# Substitutions in a nanobody designed against citrate lyase acyl carrier protein

The starting design is a nanobody modelled against the helices and chain ends of citrate lyase acyl carrier protein from Sporomusaceae.

Target: MVLQTTAQAGTLESSDVMITVSPLPAGSGVEMELTSVVMKQYGEQIRSLMLEMLQEAQLTDVKLLVNDRGALECTLRARLTTALRRSCDEA

Starting design: QVQLQESGGGSVQAGGSLRLSCVASGSTISGLFTDWYRQAPGKQRELVAGISIAGNINYGDFVKGRFTISRDNAKNTVYLQMDSLKPEDTAVYYCAALSLSSEDGPRRYWGHGTQVTVSS

Computed backbone of the complex, before any changes:
Amino acid sequence: MVLQTTAQAGTLESSDVMITVSPLPAGSGVEMELTSVVMKQYGEQIRSLMLEMLQEAQLTDVKLLVNDRGALECTLRARLTTALRRSCDEA
Amino acid sequence: QVQLQESGGGSVQAGGSLRLSCVASGSTISGLFTDWYRQAPGKQRELVAGISIAGNINYGDFVKGRFTISRDNAKNTVYLQMDSLKPEDTAVYYCAALSLSSEDGPRRYWGHGTQVTVSS
């Protein structure tokens, strides 16, 4: 399974995260841009979580835009999962 | 834990047909993205065909209408009908599943593969 299209999940409201996933050409690997209201304190942890989730799914050649507004780990997981499902399951 | 078992591989003359089957256990295939991949010796594994959870189907460019993916939810099985086979289709064919549920998080599962050999 590969990403079929750009897809998005979440909002920019407090305690949420907006995640956008886009396919990249074969061999590109993962590209991530992370912005967070808690960047200094939790930025590395958020980045590691996103990469771990892509690794577990064995998804590569993905551009990932993460705009975090203080989401809990469970919210981060849920939004990435939904964005990936939407990207892989084009209508 | 999802387990996948392929069957239906074998040897066939060019122009012939084979039907591969992949039986899943441990989860219902209607809730999974399911795919066929193939890998020839010395080559990278490549996507042959996939069915999304919603039933959307995609094929690798090299397929050009020769292969058809389908699923039978009652038998928890995904099929790959391969017609007009060419020697370059010789490879090990793998069934794969991707779970994208919010409860379990994203995970990919693989079968053991079945050999397809096409003689000229």
């Amino acid at each position: 399974m590969v990403l079929q299209t750009t897809a998005q999940a979440g909002t920019l409201e407090s305690s949420d995260v907006m995640i956008t996933v886009s396919p990249l050409p074969a061999g590109s690997g993962v590209e991530m841009e992370l912005t967070s209201v808690v960047m200094k304190q939790y930025g590395e942890q958020i980045r590691s979580l996103m990469l771990e989730m892509l690794q577990e799914a064995q998804l590569t050649d993905v551009k990932l835009l993460v705009n975090d507004r203080g989401a809990l780990e469970c919210t981060l997981r849920a939004r990435l999962t939904t964005a990936l499902r939407r990207s892989c399951d084009e209508a | 834990q999802v387990q996948l078992q392929e069957s239906g591989g074998g040897s066939v003359q060019a122009g012939g047909s084979l039907r591969l089957s992949c039986v899943a256990s441990g989860s219902t295939i209607s809730g999974l993205f399911t795919d066929w991949y193939r890998q020839a010796p010395g080559k990278q594994r490549e996507l042959v065909a996939g069915i999304s959870i919603a039933g959307n189907i995609n094929y690798g460019d090299f397929v050009k209408g020769r292969f058809t993916i389908s699923r039978d939810n009652a038998k928890n099985t995904v099929y790959l009908q391969m017609d007009s086979l060419k020697p370059e289709d010789t490879a090990v064919y793998y069934c794969a599943a991707l779970s994208l549920s919010s409860e379990d998080g994203p995970r990919r599962y693989w079968g053991h593969g079945t050999q397809v050999t096409v003689s000229s």

Numbering is sequential along each chain and follows no antibody scheme. All structures and binding changes are computed predictions, not observations.

The binder's Phe33, in CDR1, lies against target Met1, Arg85, Cys88 and Asp89, while CDR2 hydrogen-bonds to Asp89. In CDR3, Leu98 and Leu100 supply nonpolar contacts, and Arg108 engages target Met1 and Glu56 through Gln58. Each step modifies the incumbent, the best design so far, and is compared with it.

Step 1. According to the model, S52H likely diminishes binding greatly. The binder's Ser52, in CDR2, hydrogen-bonds to target Asp89 and rests against it. With histidine the nanobody has no reliable placement, perhaps because the ring cannot fit where the small hydroxyl does.

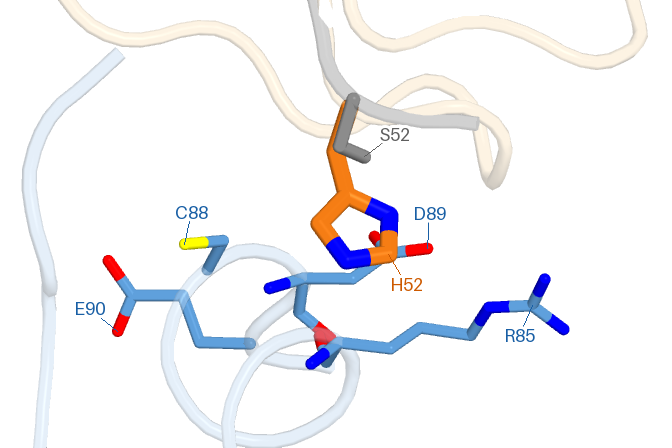
S52H overlaid on the earlier pose, with the old side chain gray, the new one orange, and target Arg85, Cys88, Asp89 and Glu90 blue. Here and below, any dashes link polar atoms that lie close in one sampled model; only those that persist from model to model count as bonds in the text.

Step 2. When L98P and P106R enter CDR3, predicted binding is much weakened. In the incumbent, Leu98 touches target Met1 and Ala57, and Pro106 touches target Met53 and Ala57. The variant's position is uncertain. Relocating a proline may reshape the loop, but neither substitution can be blamed individually.

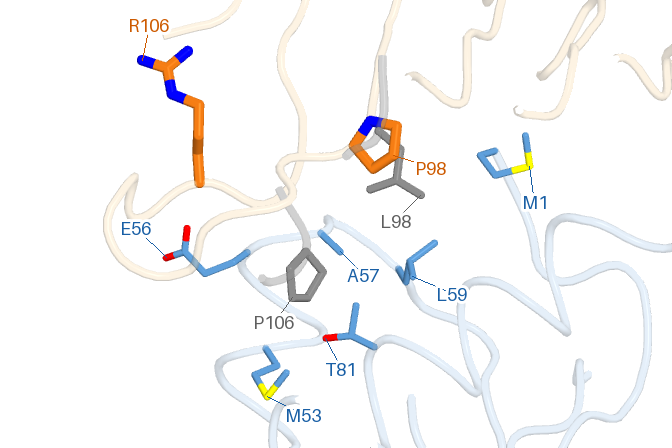
L98P and P106R overlaid on the earlier pose, near target Met1, Met53 and Ala57.

Step 3. The computed effect of G31N with I57T is negligible. Neither binder position, in CDR1 and CDR2 respectively, keeps a consistent target contact before or after. The hydrogen bond from binder Asn56 to target Asp89 disappears at little apparent cost, and the starting design remains the incumbent.

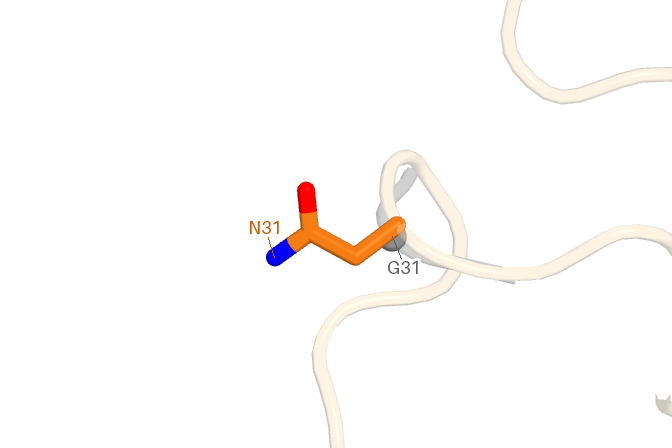
G31N, with no target residue near enough to draw.

Step 4. The model indicates that A54S likely enhances binding. The binder's Ala54, in CDR2, hydrogen-bonds to target Asp89 through its backbone. Serine keeps that bond and adds one from its hydroxyl, a good partner for a carboxylate. This apparently outweighs the loss of binder Asn56's bond to the same residue, and A54S is carried forward.

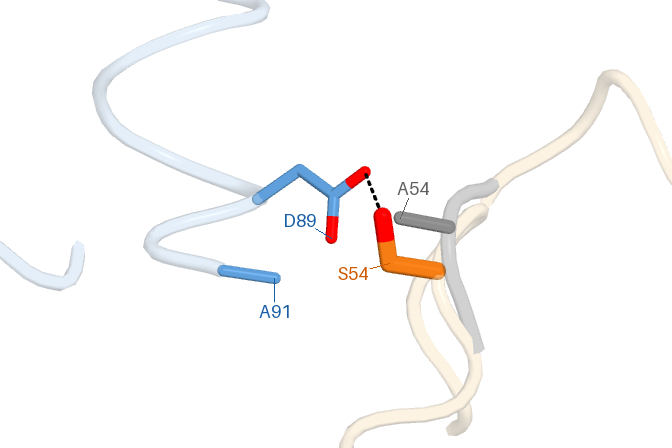
A54S beside target Asp89 and Ala91.

Step 5. With R108Q in the incumbent, binding is expected to weaken sharply. The binder's Arg108 lies along target Ala57 and Gln58 and hydrogen-bonds to the target backbone at Met1, Glu56 and Ala57. The variant cannot be placed with confidence. Glutamine, shorter and neutral, may be a poorer donor to backbone carbonyls here.

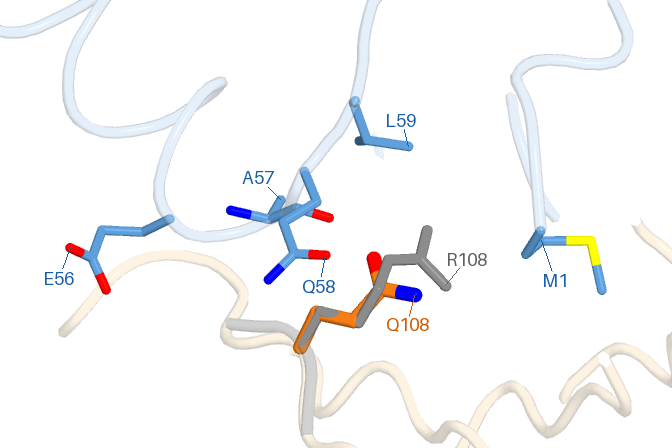
R108Q overlaid on the earlier pose, near target Met1, Glu56, Ala57 and Gln58.

Step 6. The predicted effect of S102D with E103P, both in CDR3, is essentially null. Binder Ser102 only grazes target Thr81, and neither Glu103 nor the two replacements engage the target steadily. Binder Pro106 gains a backbone hydrogen bond with target Ala57 but leaves Met53, while binder Leu100 loses contact with target Leu84 and Cys88. The pair is not kept.

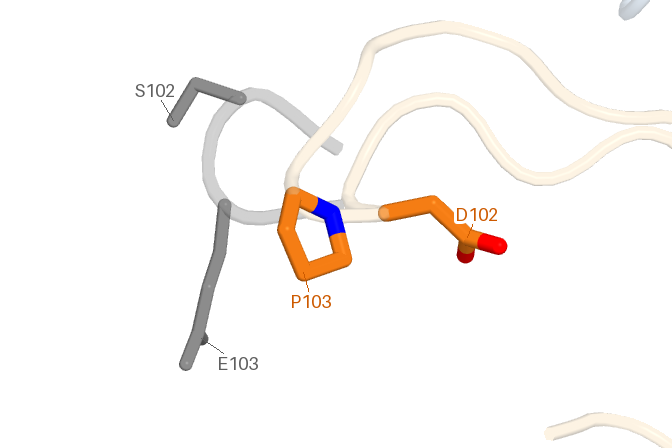
S102D and E103P, with the old binder overlaid on the new pose and no target residue near enough to draw.

Step 7. From what the model says, S54Y likely diminishes binding by a wide margin. The binder's Ser54 hydrogen-bonds to target Asp89 through both backbone and side chain, whereas tyrosine merely leans on it. The bulky ring probably disturbs the close approach that both alanine and serine allow.

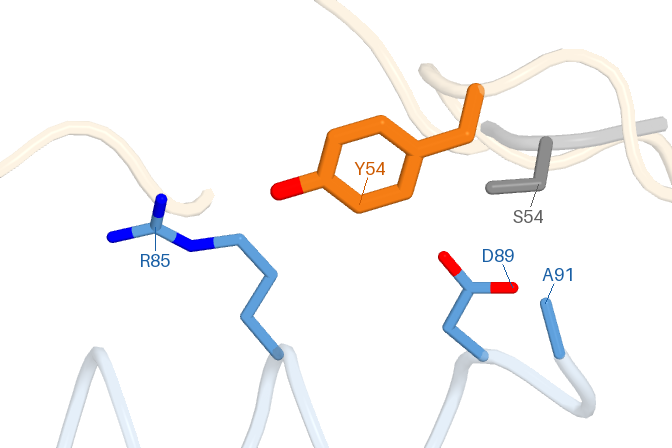
S54Y with target Arg85, Asp89 and Ala91.

Step 8. When L100V and R107S are introduced into CDR3, modelled binding falls steeply. The incumbent's Leu100 covers target Leu84, Arg85 and Cys88, and its Arg107 forms a salt bridge with target Glu56. No dependable pose emerges for the variant. Valine's shorter reach, the missing charge, or both may be responsible.

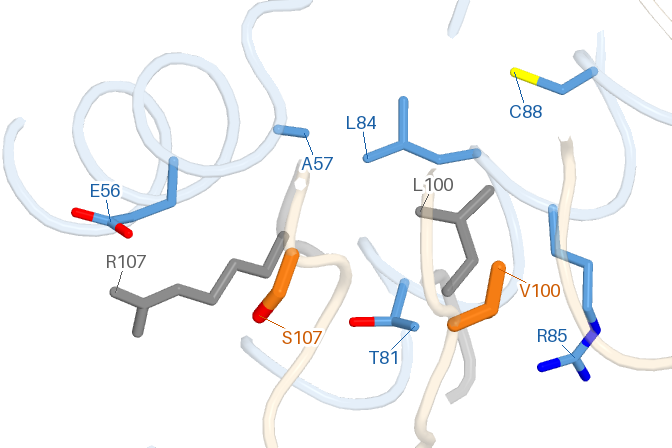
L100V and R107S overlaid on the earlier pose, near target Glu56, Leu84, Arg85 and Cys88.

Step 9. The computed effect of N58R on binding is favorable. The binder's Asn58, in CDR2, only brushes target Met1, while arginine lies against target Gln4 and hydrogen-bonds to it. The longer side chain plausibly brings a donor within reach of this amide. N58R joins A54S in the incumbent.

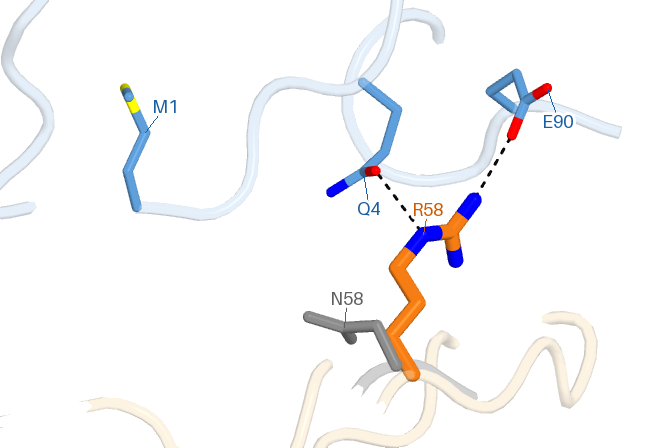
N58R with target Met1, Gln4 and Glu90.

Step 10. The model suggests that R108S likely diminishes binding severely. Serine at this CDR3 position keeps the backbone bond with target Glu56 and the packing on Ala57 and Gln58, and adds a hydrogen bond to Gln58. It loses the bond to the target's Ala57 backbone. Together with step 5, this suggests that arginine's reach or charge matters.

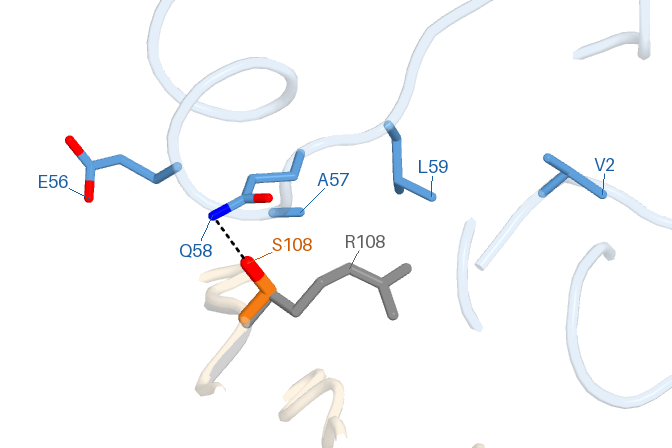
R108S with target Glu56, Ala57 and Gln58.

Step 11. Once P106K is introduced, predicted binding is far weaker. The binder's Pro106 sits on target Met53 and Ala57, and the lysine variant has no well-defined pose. A long, charged side chain may suit this nonpolar helical patch poorly, which would also fit the result with arginine in step 2.

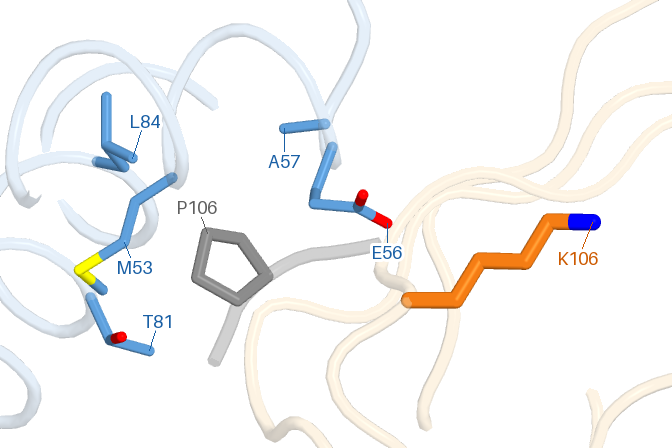
P106K overlaid on the earlier pose, near target Met53, Glu56 and Ala57.

Step 12. The modelled effect of S102D with P106A is favorable. Binder position 102, previously without a stable contact, now skims target Ala78 and Thr81. Binder Ala106 trades proline's packing for light contact with target Met53, Glu56, Ala57 and Thr81. Elsewhere, binder Ile53 gains packing on target Arg85, and binder Leu98 on target Leu59, so the nanobody may settle more closely. S102D also appears in the neutral step 6, but neither substitution is tested alone. Both are carried forward.

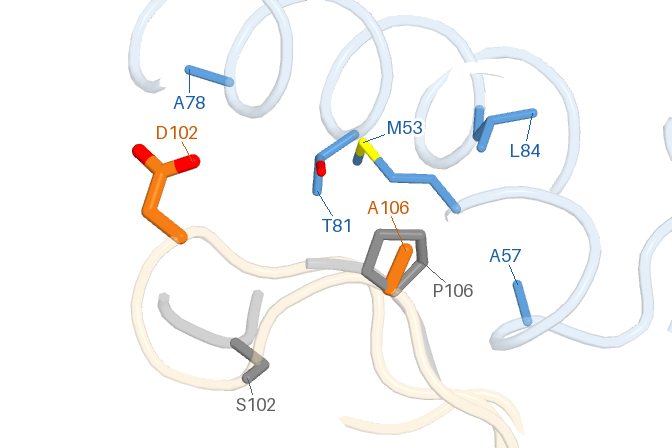
S102D and P106A with target Met53, Ala57, Ala78 and Thr81.

Step 13. By the model's estimate, F33L likely diminishes binding greatly. The binder's Phe33 spans target Met1, Arg85, Cys88 and Asp89, of which leucine retains only Cys88. Binder Asn56, Leu98 and Leu100 also lose some packing. Hydrophobicity alone seems unable to replace the broad, flat ring.

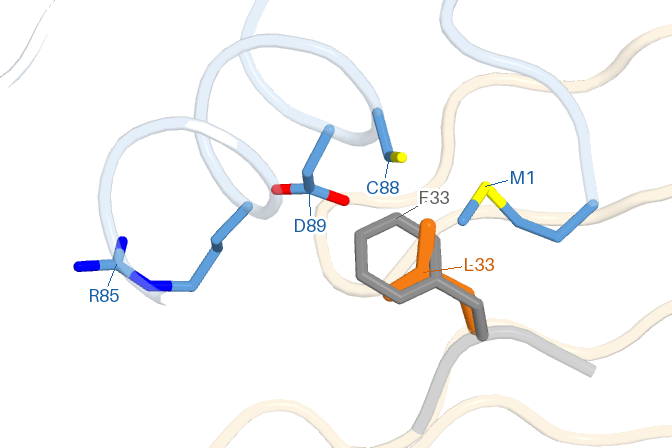
F33L with target Met1, Arg85, Cys88 and Asp89.

Step 14. When F33T is made in the incumbent, computed binding is much weakened. Threonine touches only target Met1. Binder Ile53 also loses its packing on target Arg85, and binder Asn56 its contacts with target Asp89 and Ala91. Both replacements suggest that the ring bridges the target's N-terminus and last helix while supporting neighboring contacts.

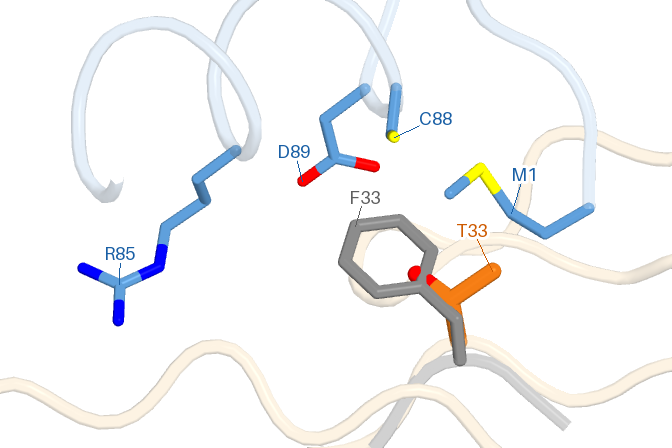
F33T with target Met1, Arg85, Cys88 and Asp89.

Step 15. The expected effect of L100Q with S101L, in CDR3, is strongly unfavorable. Binder Leu100 rests on target Leu84, Arg85 and Cys88, with a backbone hydrogen bond to Arg85, while binder Ser101 scarcely meets target Thr81 and Arg85. The variant's placement is unresolved. A polar amide may suit leucine's site poorly, although S101L could also contribute.

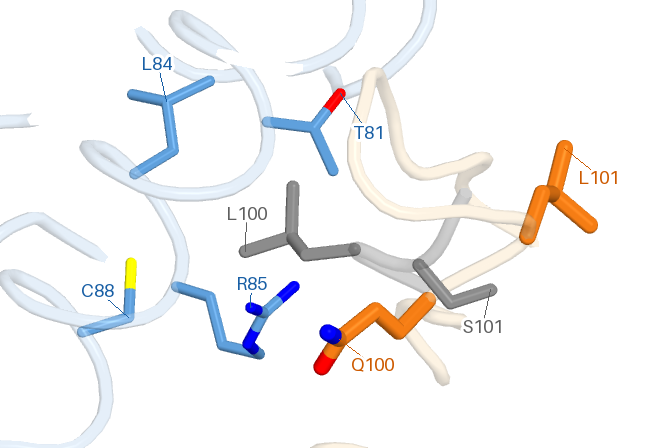
L100Q and S101L overlaid on the earlier pose, near target Thr81, Leu84, Arg85 and Cys88.

Step 16. According to the model, I53L likely has little effect on binding. Either residue at this CDR2 position packs against target Arg85 and hydrogen-bonds through its backbone to target Asp89, so the branching appears unimportant. The incumbent keeps Ile53.

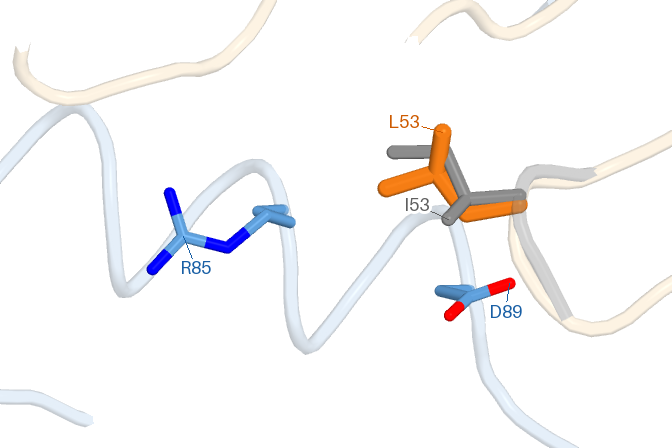
I53L with target Arg85 and Asp89.

The best design carries A54S, N58R, S102D and P106A. It is predicted to bind far better than the starting design, and its interface is modelled with confidence.

Final design: QVQLQESGGGSVQAGGSLRLSCVASGSTISGLFTDWYRQAPGKQRELVAGISISGNIRYGDFVKGRFTISRDNAKNTVYLQMDSLKPEDTAVYYCAALSLSDEDGARRYWGHGTQVTVSS

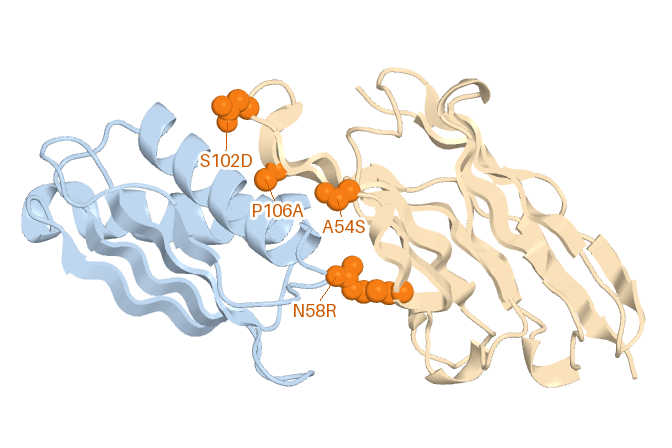
The final complex, with the target pale blue, the binder pale orange and the substituted side chains as orange spheres.

The predictions favor a binder that holds the target's N-terminus and adjacent helices together. They prefer aromatic Phe33 between target Met1 and the helix bearing Arg85 and Cys88, and long, cationic Arg108 along the target backbone around Ala57. Binder Leu98 and Leu100 add nonpolar packing, though they are changed only in pairs. The framework contacts are untested: binder Asp35 and Tyr37 bond to the backbone of target Met1, and binder Trp110 to target Gln58.

Around target Asp89, the predictions favor small hydrogen-bond donors at binder positions 52 and 54, with isoleucine or leucine between them. Arginine at binder position 58 extends the interface to target Gln4, and a small Ala106 is favored in combination with Asp102. In the binder, the predictions argue against rings at 52 or 54, smaller side chains at 33 or 108, and long cationic ones at 106.